Variants of a minibinder against yeast NADH-cytochrome b5 reductase 2

Our target is the FAD-binding FR-type domain of NADH-cytochrome b5 reductase 2 from Saccharomyces cerevisiae.

Here is its sequence: DKWIDLPISKIEEESHDTRRFTFKLPTEDSEMGLVLASALFAKFVTPKGSNVVRPYTPVSDLSQKGHFQLVVKHYEGGKMTSHLFGLKPNDTVSFKGPIMKWKWQ

And here is the starting binder: SELFYEVLEIVLEEIAPGVTPKQRRFLVRGTRKLVRIQLELDGRPAGAAELYEIIEDMVRAYLFIFELLSQ

Structure prediction before any mutation:
Amino acid sequence: DKWIDLPISKIEEESHDTRRFTFKLPTEDSEMGLVLASALFAKFVTPKGSNVVRPYTPVSDLSQKGHFQLVVKHYEGGKMTSHLFGLKPNDTVSFKGPIMKWKWQ
Amino acid sequence: SELFYEVLEIVLEEIAPGVTPKQRRFLVRGTRKLVRIQLELDGRPAGAAELYEIIEDMVRAYLFIFELLSQ
């Protein structure tokens, strides 16, 4: 129920407008707890101080530990997707889940 | 508010006319929640033009989620 900053560990090109972002979870034993039709909410703050919040669904196997992946399609004028496409490995993104559980082990 | 639903209807007609009734209900509920979160974080209301930009972006993100889930 709170925003958690997670670092990007890898960025892979899927196509000219689509990238796969791998994020590290807080511990290597953490798993993404995803319940039917739930999405992660991603957030960043613009240089002028405004918040941008958007939904994403992880595409990685839910049993996968220590990380998760998002596939993101860039849209011209999309604030969040443009932000993400400008990031590099080790940059962070804030996430919040409506009903997900972060297993801190 | 009524402004949110008026803008959302315009966006849905323009970029999501083919969604199923279940997908549409999910879009309405999900988009409403995200707009609330974003505006609460900013601590100020948004006008119609700003709402349009926010809602359009959020709907496009959900549509891509629907695409991924259908595979």

However plausible they look, all the structures and binding effects here are computed rather than measured.

We begin with p.Met58Gln, which the model says probably lowers affinity relative to the starting design, our reference. Met58, in the binder's third helix, rests against target Arg54, whereas the glutamine variant cannot be placed reliably. A polar amide may be a poor partner for the hydrocarbon stem of that arginine.

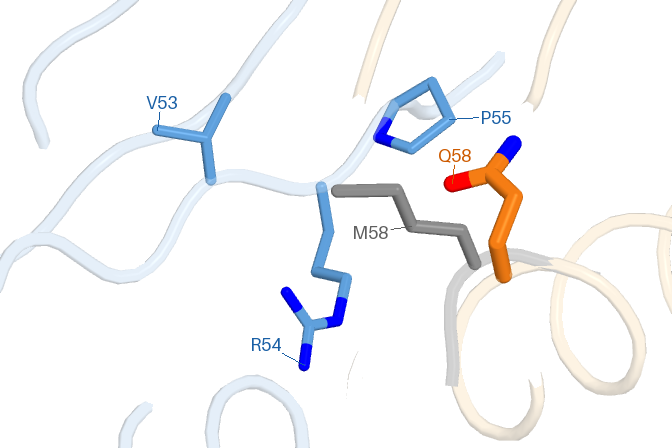
Here is p.Met58Gln beside target Val53, Arg54 and Pro55, with the old side chain gray, the new one orange and the target residues blue. In every panel, a dashed line is a polar contact in that particular model; the discussion ignores those that don't recur across predictions.

Next comes p.Asp42Arg, and predicted binding worsens. In the binder's second helix, Asp42 hydrogen-bonds to the backbone and side chain of target Asn51. Arginine leaves the binding mode uncertain, perhaps because a long, positive side chain cannot reproduce those close bonds.

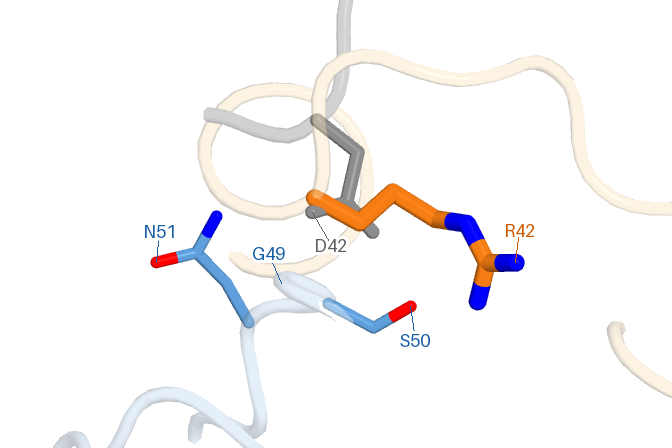
We see p.Asp42Arg overlaid on the reference pose, near target Ser50 and Asn51.

Variant p.Leu41Phe + p.Arg60Ala is predicted to be affinity-lowering. Binder Leu41 lies against target Asn51, while binder Arg60 only grazes target Tyr75. With no dependable structure for the variant, we cannot say which mutation is responsible.

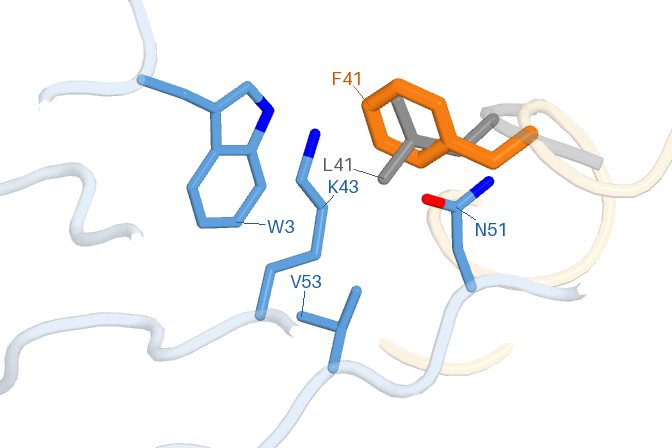
This is p.Leu41Phe among target Trp3, Lys43, Asn51 and Val53.

Now we evaluate p.Gln38Leu + p.Arg44Gln, and the modelled binder is about as tight as the reference, which stays. Gln38, in the binder's second helix, hydrogen-bonds to target Arg54 and the backbone of Asn51 and Val53; leucine merely touches Asn51. Binder loop position 44 loses a faint contact with target Ser50, while binder Phe66 gains one with target Trp102, possibly compensating.

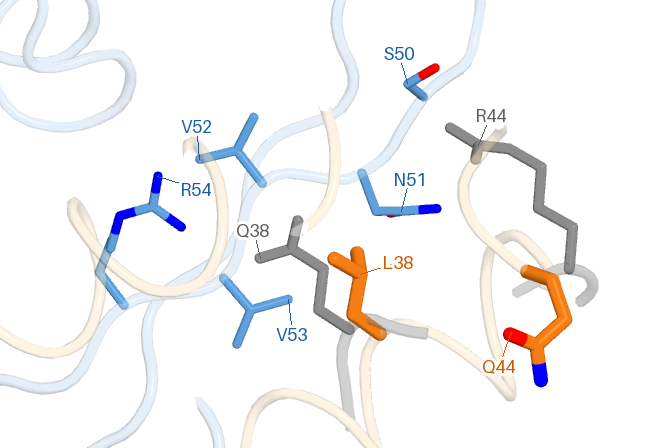
Here p.Gln38Leu + p.Arg44Gln appears along target Ser50 through Arg54.

Introduce p.Gln38Leu alone and you get a decline in predicted binding. Leucine's side chain cannot make glutamine's hydrogen bonds, a plausible cost, and no convincing complex emerges. The glutamine at binder position 44 apparently offsets that cost in the previous trial, though how is unclear.

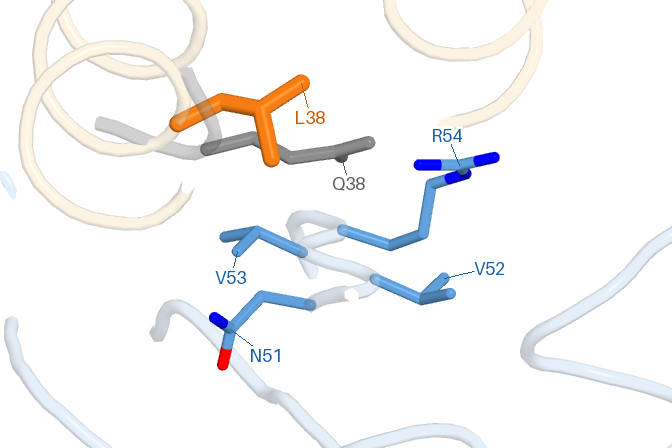
We see p.Gln38Leu beside target Asn51 through Arg54.

Per the model, p.Phe64Tyr probably lowers affinity. Phe64, in the binder's third helix, nestles against target Val71, Val72 and Lys73. Tyrosine adds only a hydroxyl, yet the placement becomes unreliable, suggesting that this patch lacks room or a partner for it.

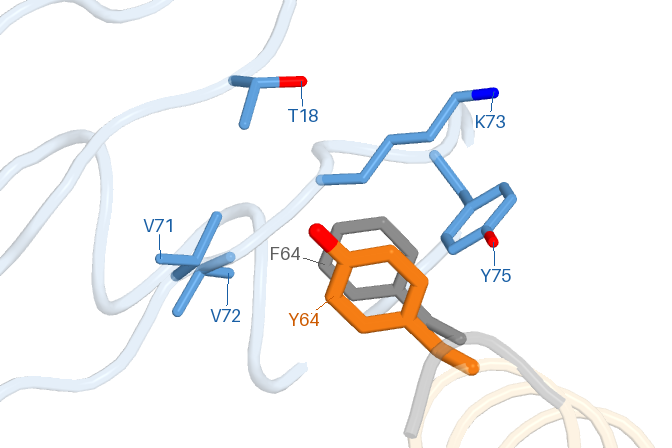
This is p.Phe64Tyr facing target Val71, Val72 and Lys73.

With p.Arg44Asn + p.Glu53Arg, computed binding worsens. Binder Arg44 only brushes target Ser50, but binder Glu53 forms a salt bridge with target Lys79. Reversing that charge could bring repulsion, although the mutations come together and yield no trustworthy structure.

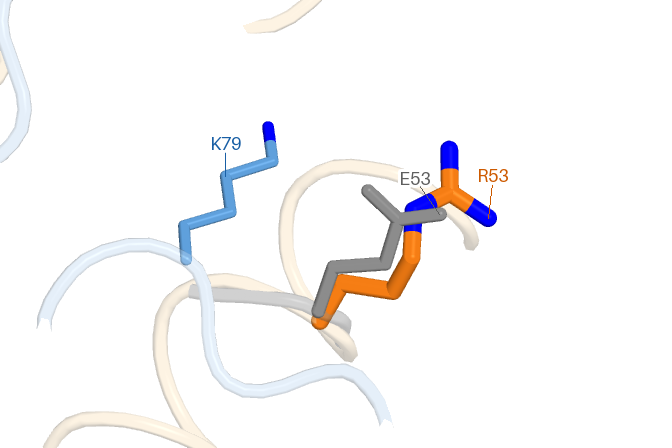
Here is p.Glu53Arg opposite target Lys79.

Variant p.Asp42Asn + p.Asp57Gly is predicted to be strongly affinity-enhancing, and becomes the reference. Binder Asn42 keeps the hydrogen bonds to target Asn51 and also touches Ser50. In the third helix, Gly57 trades a salt bridge with target Arg54 for a hydrogen bond from its own backbone. Binder Phe66 meets target Trp102, while binder Lys33 and Ile37 leave target Phe41 and Val53, respectively. Shedding negative charge or bulk may help the surfaces settle together, but neither mutation can take the credit alone.

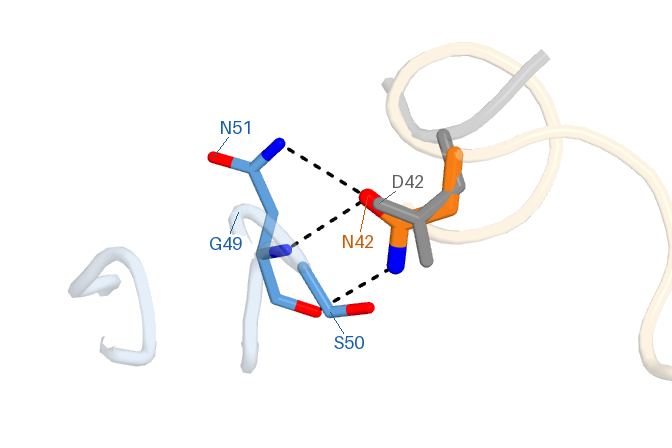
We see p.Asp42Asn beside target Gly49, Ser50 and Asn51.

We turn to p.Lys22Arg + p.Gln38Glu, which gives a tighter predicted binder and is carried forward. Binder position 22 loses a marginal contact with target Gln105. Binder Glu38 keeps a hydrogen bond to the backbone of target Val53, lies against Asn51 and Val52, and forms a salt bridge with Arg54. That charge pairing is an attractive explanation, though it is not tested alone. Meanwhile, binder Met58 regains target Arg54, and binder Leu69 leaves target Trp104.

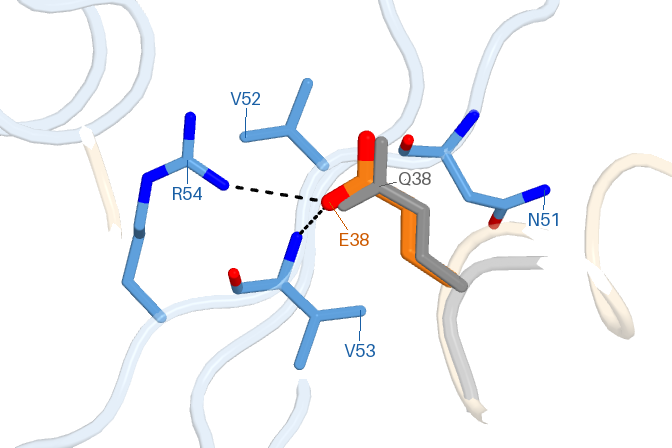
This is p.Gln38Glu along target Asn51 through Arg54.

Introduce p.Leu34Met + p.Ile65Met and you get a steep decline in modelled binding. In the second helix, Met34 keeps target Phe41 and Pro55 and adds Val53 and Arg54. In the third, Met65 keeps target Thr57 but loses Pro55 and Tyr56, and binder Met58 parts from target Arg54. Flexible methionines may fit this surface less well than the branched originals.

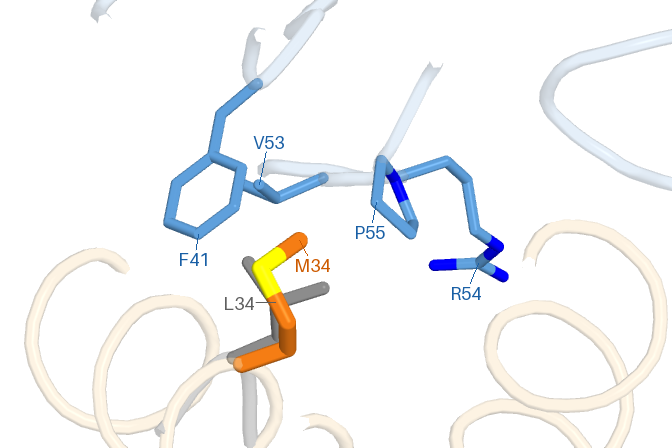
Here is p.Leu34Met with target Phe41, Val53, Arg54 and Pro55.

Per the model, p.Ile54Ala + p.Tyr62Gly probably lowers affinity a great deal. Binder position 54 hardly reaches target Arg54 either way, but Gly62 gives up the ring that rests on target Pro55, and may also destabilize the third helix. Binder Glu38 loses target Asn51, and new polar contacts from binder Glu53 apparently cannot compensate.

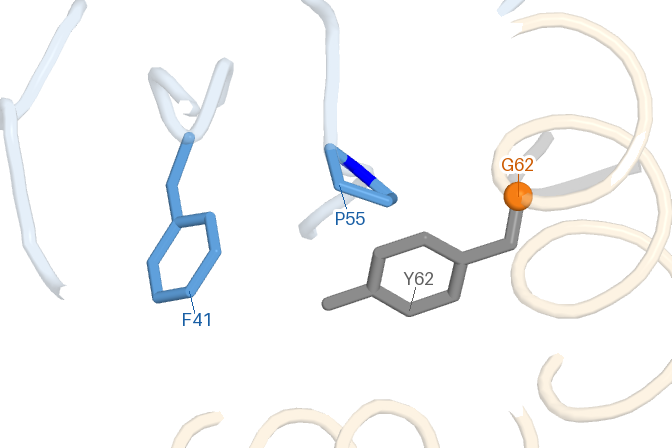
We see p.Tyr62Gly near target Phe41 and Pro55.

For p.Tyr62Phe, predicted binding worsens. The ring still sits on target Pro55, and binder Glu53 even gains a salt bridge with target Arg54. The hydroxyl seems to matter, but the contacts do not tell us why.

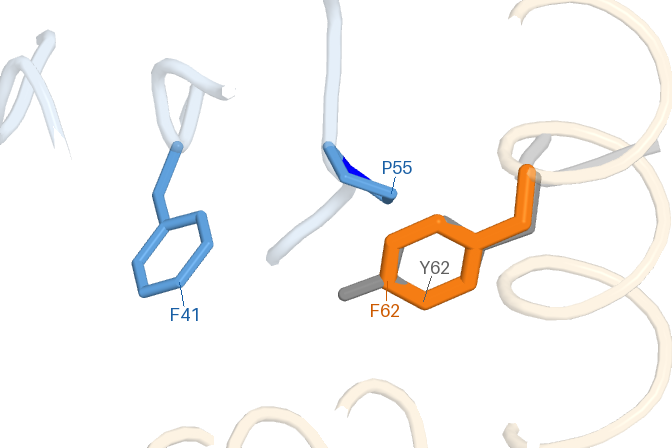
This is p.Tyr62Phe near target Phe41 and Pro55.

Variant p.Met58Leu + p.Arg60Val is computed to be strongly affinity-lowering. In the reference, these binder positions lean on target Arg54 and Tyr75, respectively; the variant finds no reliable arrangement. Leucine remains hydrophobic, so the trouble may be its shape, valine's shorter reach, or both.

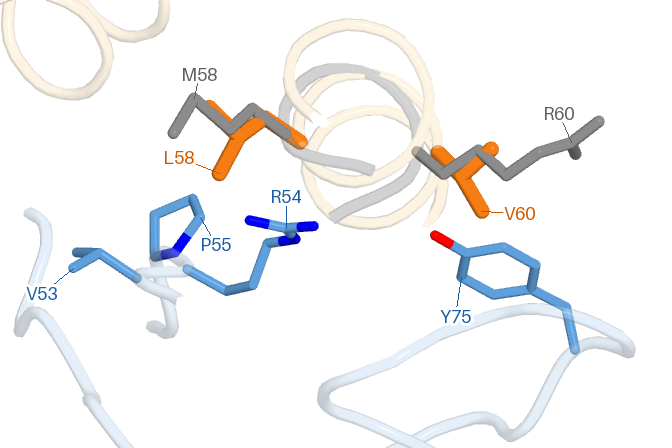
Here p.Met58Leu + p.Arg60Val is overlaid on the reference pose, near target Arg54 and Tyr75.

Now consider p.Met58Ile: the resulting binder is predicted to be tighter, and becomes the reference. Isoleucine meets target Arg54 just as methionine does, so no new partner explains the gain. Its compact, less flexible hydrophobic shape may simply suit the arginine's stem better.

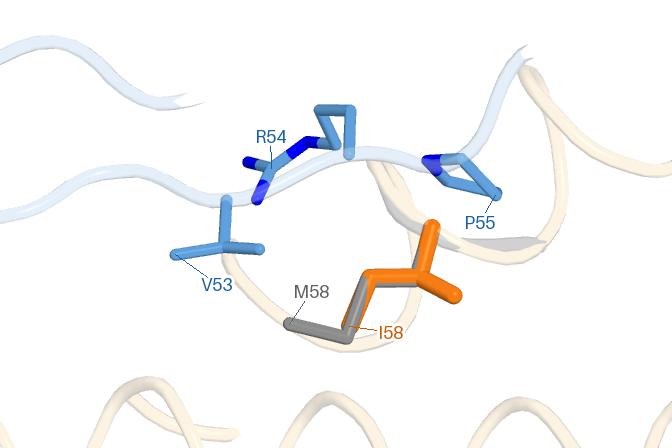
We see p.Met58Ile beside target Val53, Arg54 and Pro55.

Introduce p.Lys33Trp + p.Asn42Gln and expected binding falls sharply. In the current reference, binder Lys33 touches target Phe41, and binder Asn42 hydrogen-bonds to target Asn51. Both replacements are larger and might crowd the second helix off the target, but the variant's placement is too uncertain to tell.

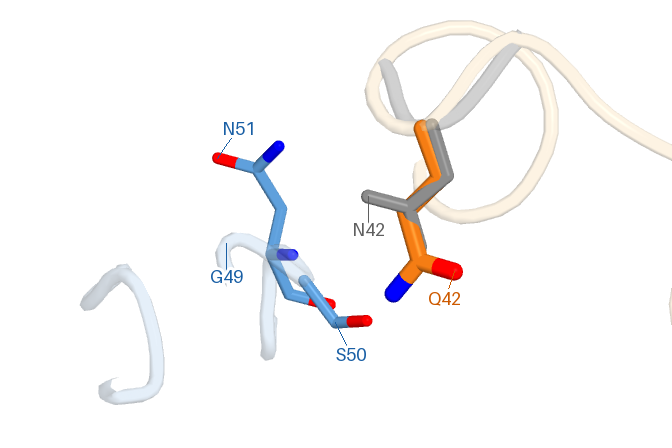
This is p.Asn42Gln overlaid on the reference pose, near target Ser50 and Asn51.

Tried on this newer reference, p.Tyr62Phe probably lowers affinity again, according to the model. The ring keeps target Pro55, while binder Leu34 moves from that proline to target Val53, which binder Ile37 also reaches. The repeat supports tyrosine here, without revealing what its hydroxyl does.

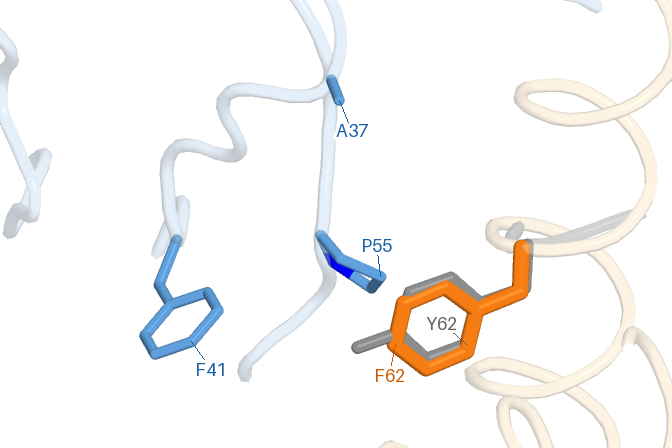
Here is p.Tyr62Phe with target Ala37, Phe41 and Pro55.

With p.Asn42Thr + p.Arg60Tyr, predicted binding worsens greatly. Binder Thr42 retains only the hydrogen bond to the backbone of target Asn51. Binder Tyr60 still meets target Tyr75, but the whole binder shifts. Threonine may lack the amide's reach, though either mutation could drive the movement.

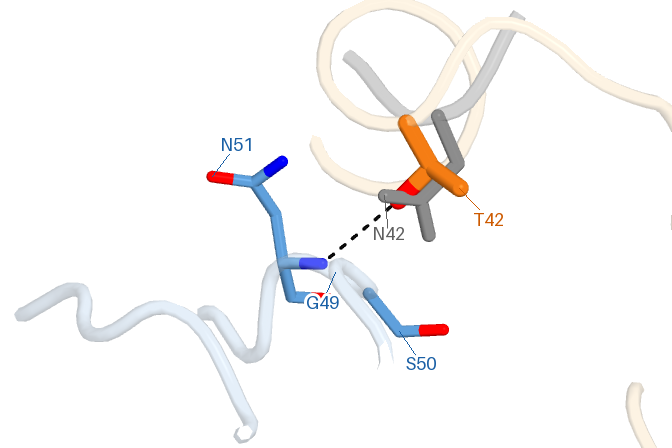
We see p.Asn42Thr beside target Gly49, Ser50 and Asn51.

Variant p.Leu41Asn + p.Ile65Ser is modelled as strongly affinity-lowering. Binder Leu41 lies against target Trp3 and Asn51, and binder Ile65 covers target Pro55, Tyr56 and Thr57. The polar replacements presumably sacrifice that packing, and no well-defined complex results.

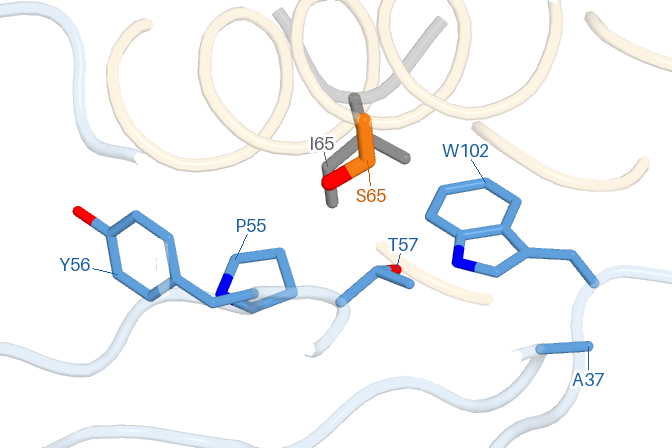
This is p.Ile65Ser facing target Pro55, Tyr56 and Thr57.

The best design overall therefore carries p.Lys22Arg + p.Gln38Glu + p.Asp42Asn + p.Asp57Gly + p.Met58Ile, and is predicted to bind far better than the start.

Here is its sequence: SELFYEVLEIVLEEIAPGVTPRQRRFLVRGTRKLVRIELELNGRPAGAAELYEIIEGIVRAYLFIFELLSQ

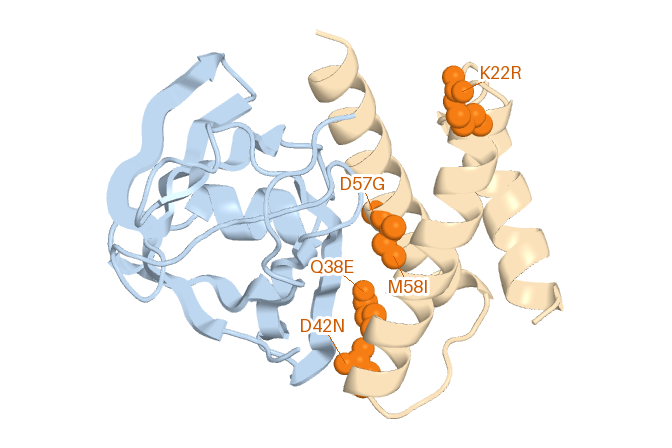
The whole final complex shows the target in pale blue and the binder in pale orange, with side chains that differ from the start as orange spheres.

So what does this target want? The predictions favor hydrophobic packing around target Pro55, supplied by binder Leu34, Ala61, Tyr62 and Ile65. Nearby, they favor binder Ile58 against target Arg54, Phe64 against target Val71 through Lys73, and Leu41 against target Trp3. Single mutations support the choices at 58, 62 and 64 most directly.

For polar contacts, they favor binder Glu38 pairing with target Arg54, Asn42 hydrogen-bonding to target Asn51, and Glu53 facing target Lys79, along with glycine at binder position 57 and arginine at 60. These preferences rest mostly on paired mutations, so hold them more loosely.

The predictions discourage adding polarity at binder positions 58 and 64, removing the hydroxyl at 62, and placing arginine at 42 or, on its own, leucine at 38. Even hydrophobic swaps deserve care, because this surface appears to select for shape as well as chemistry.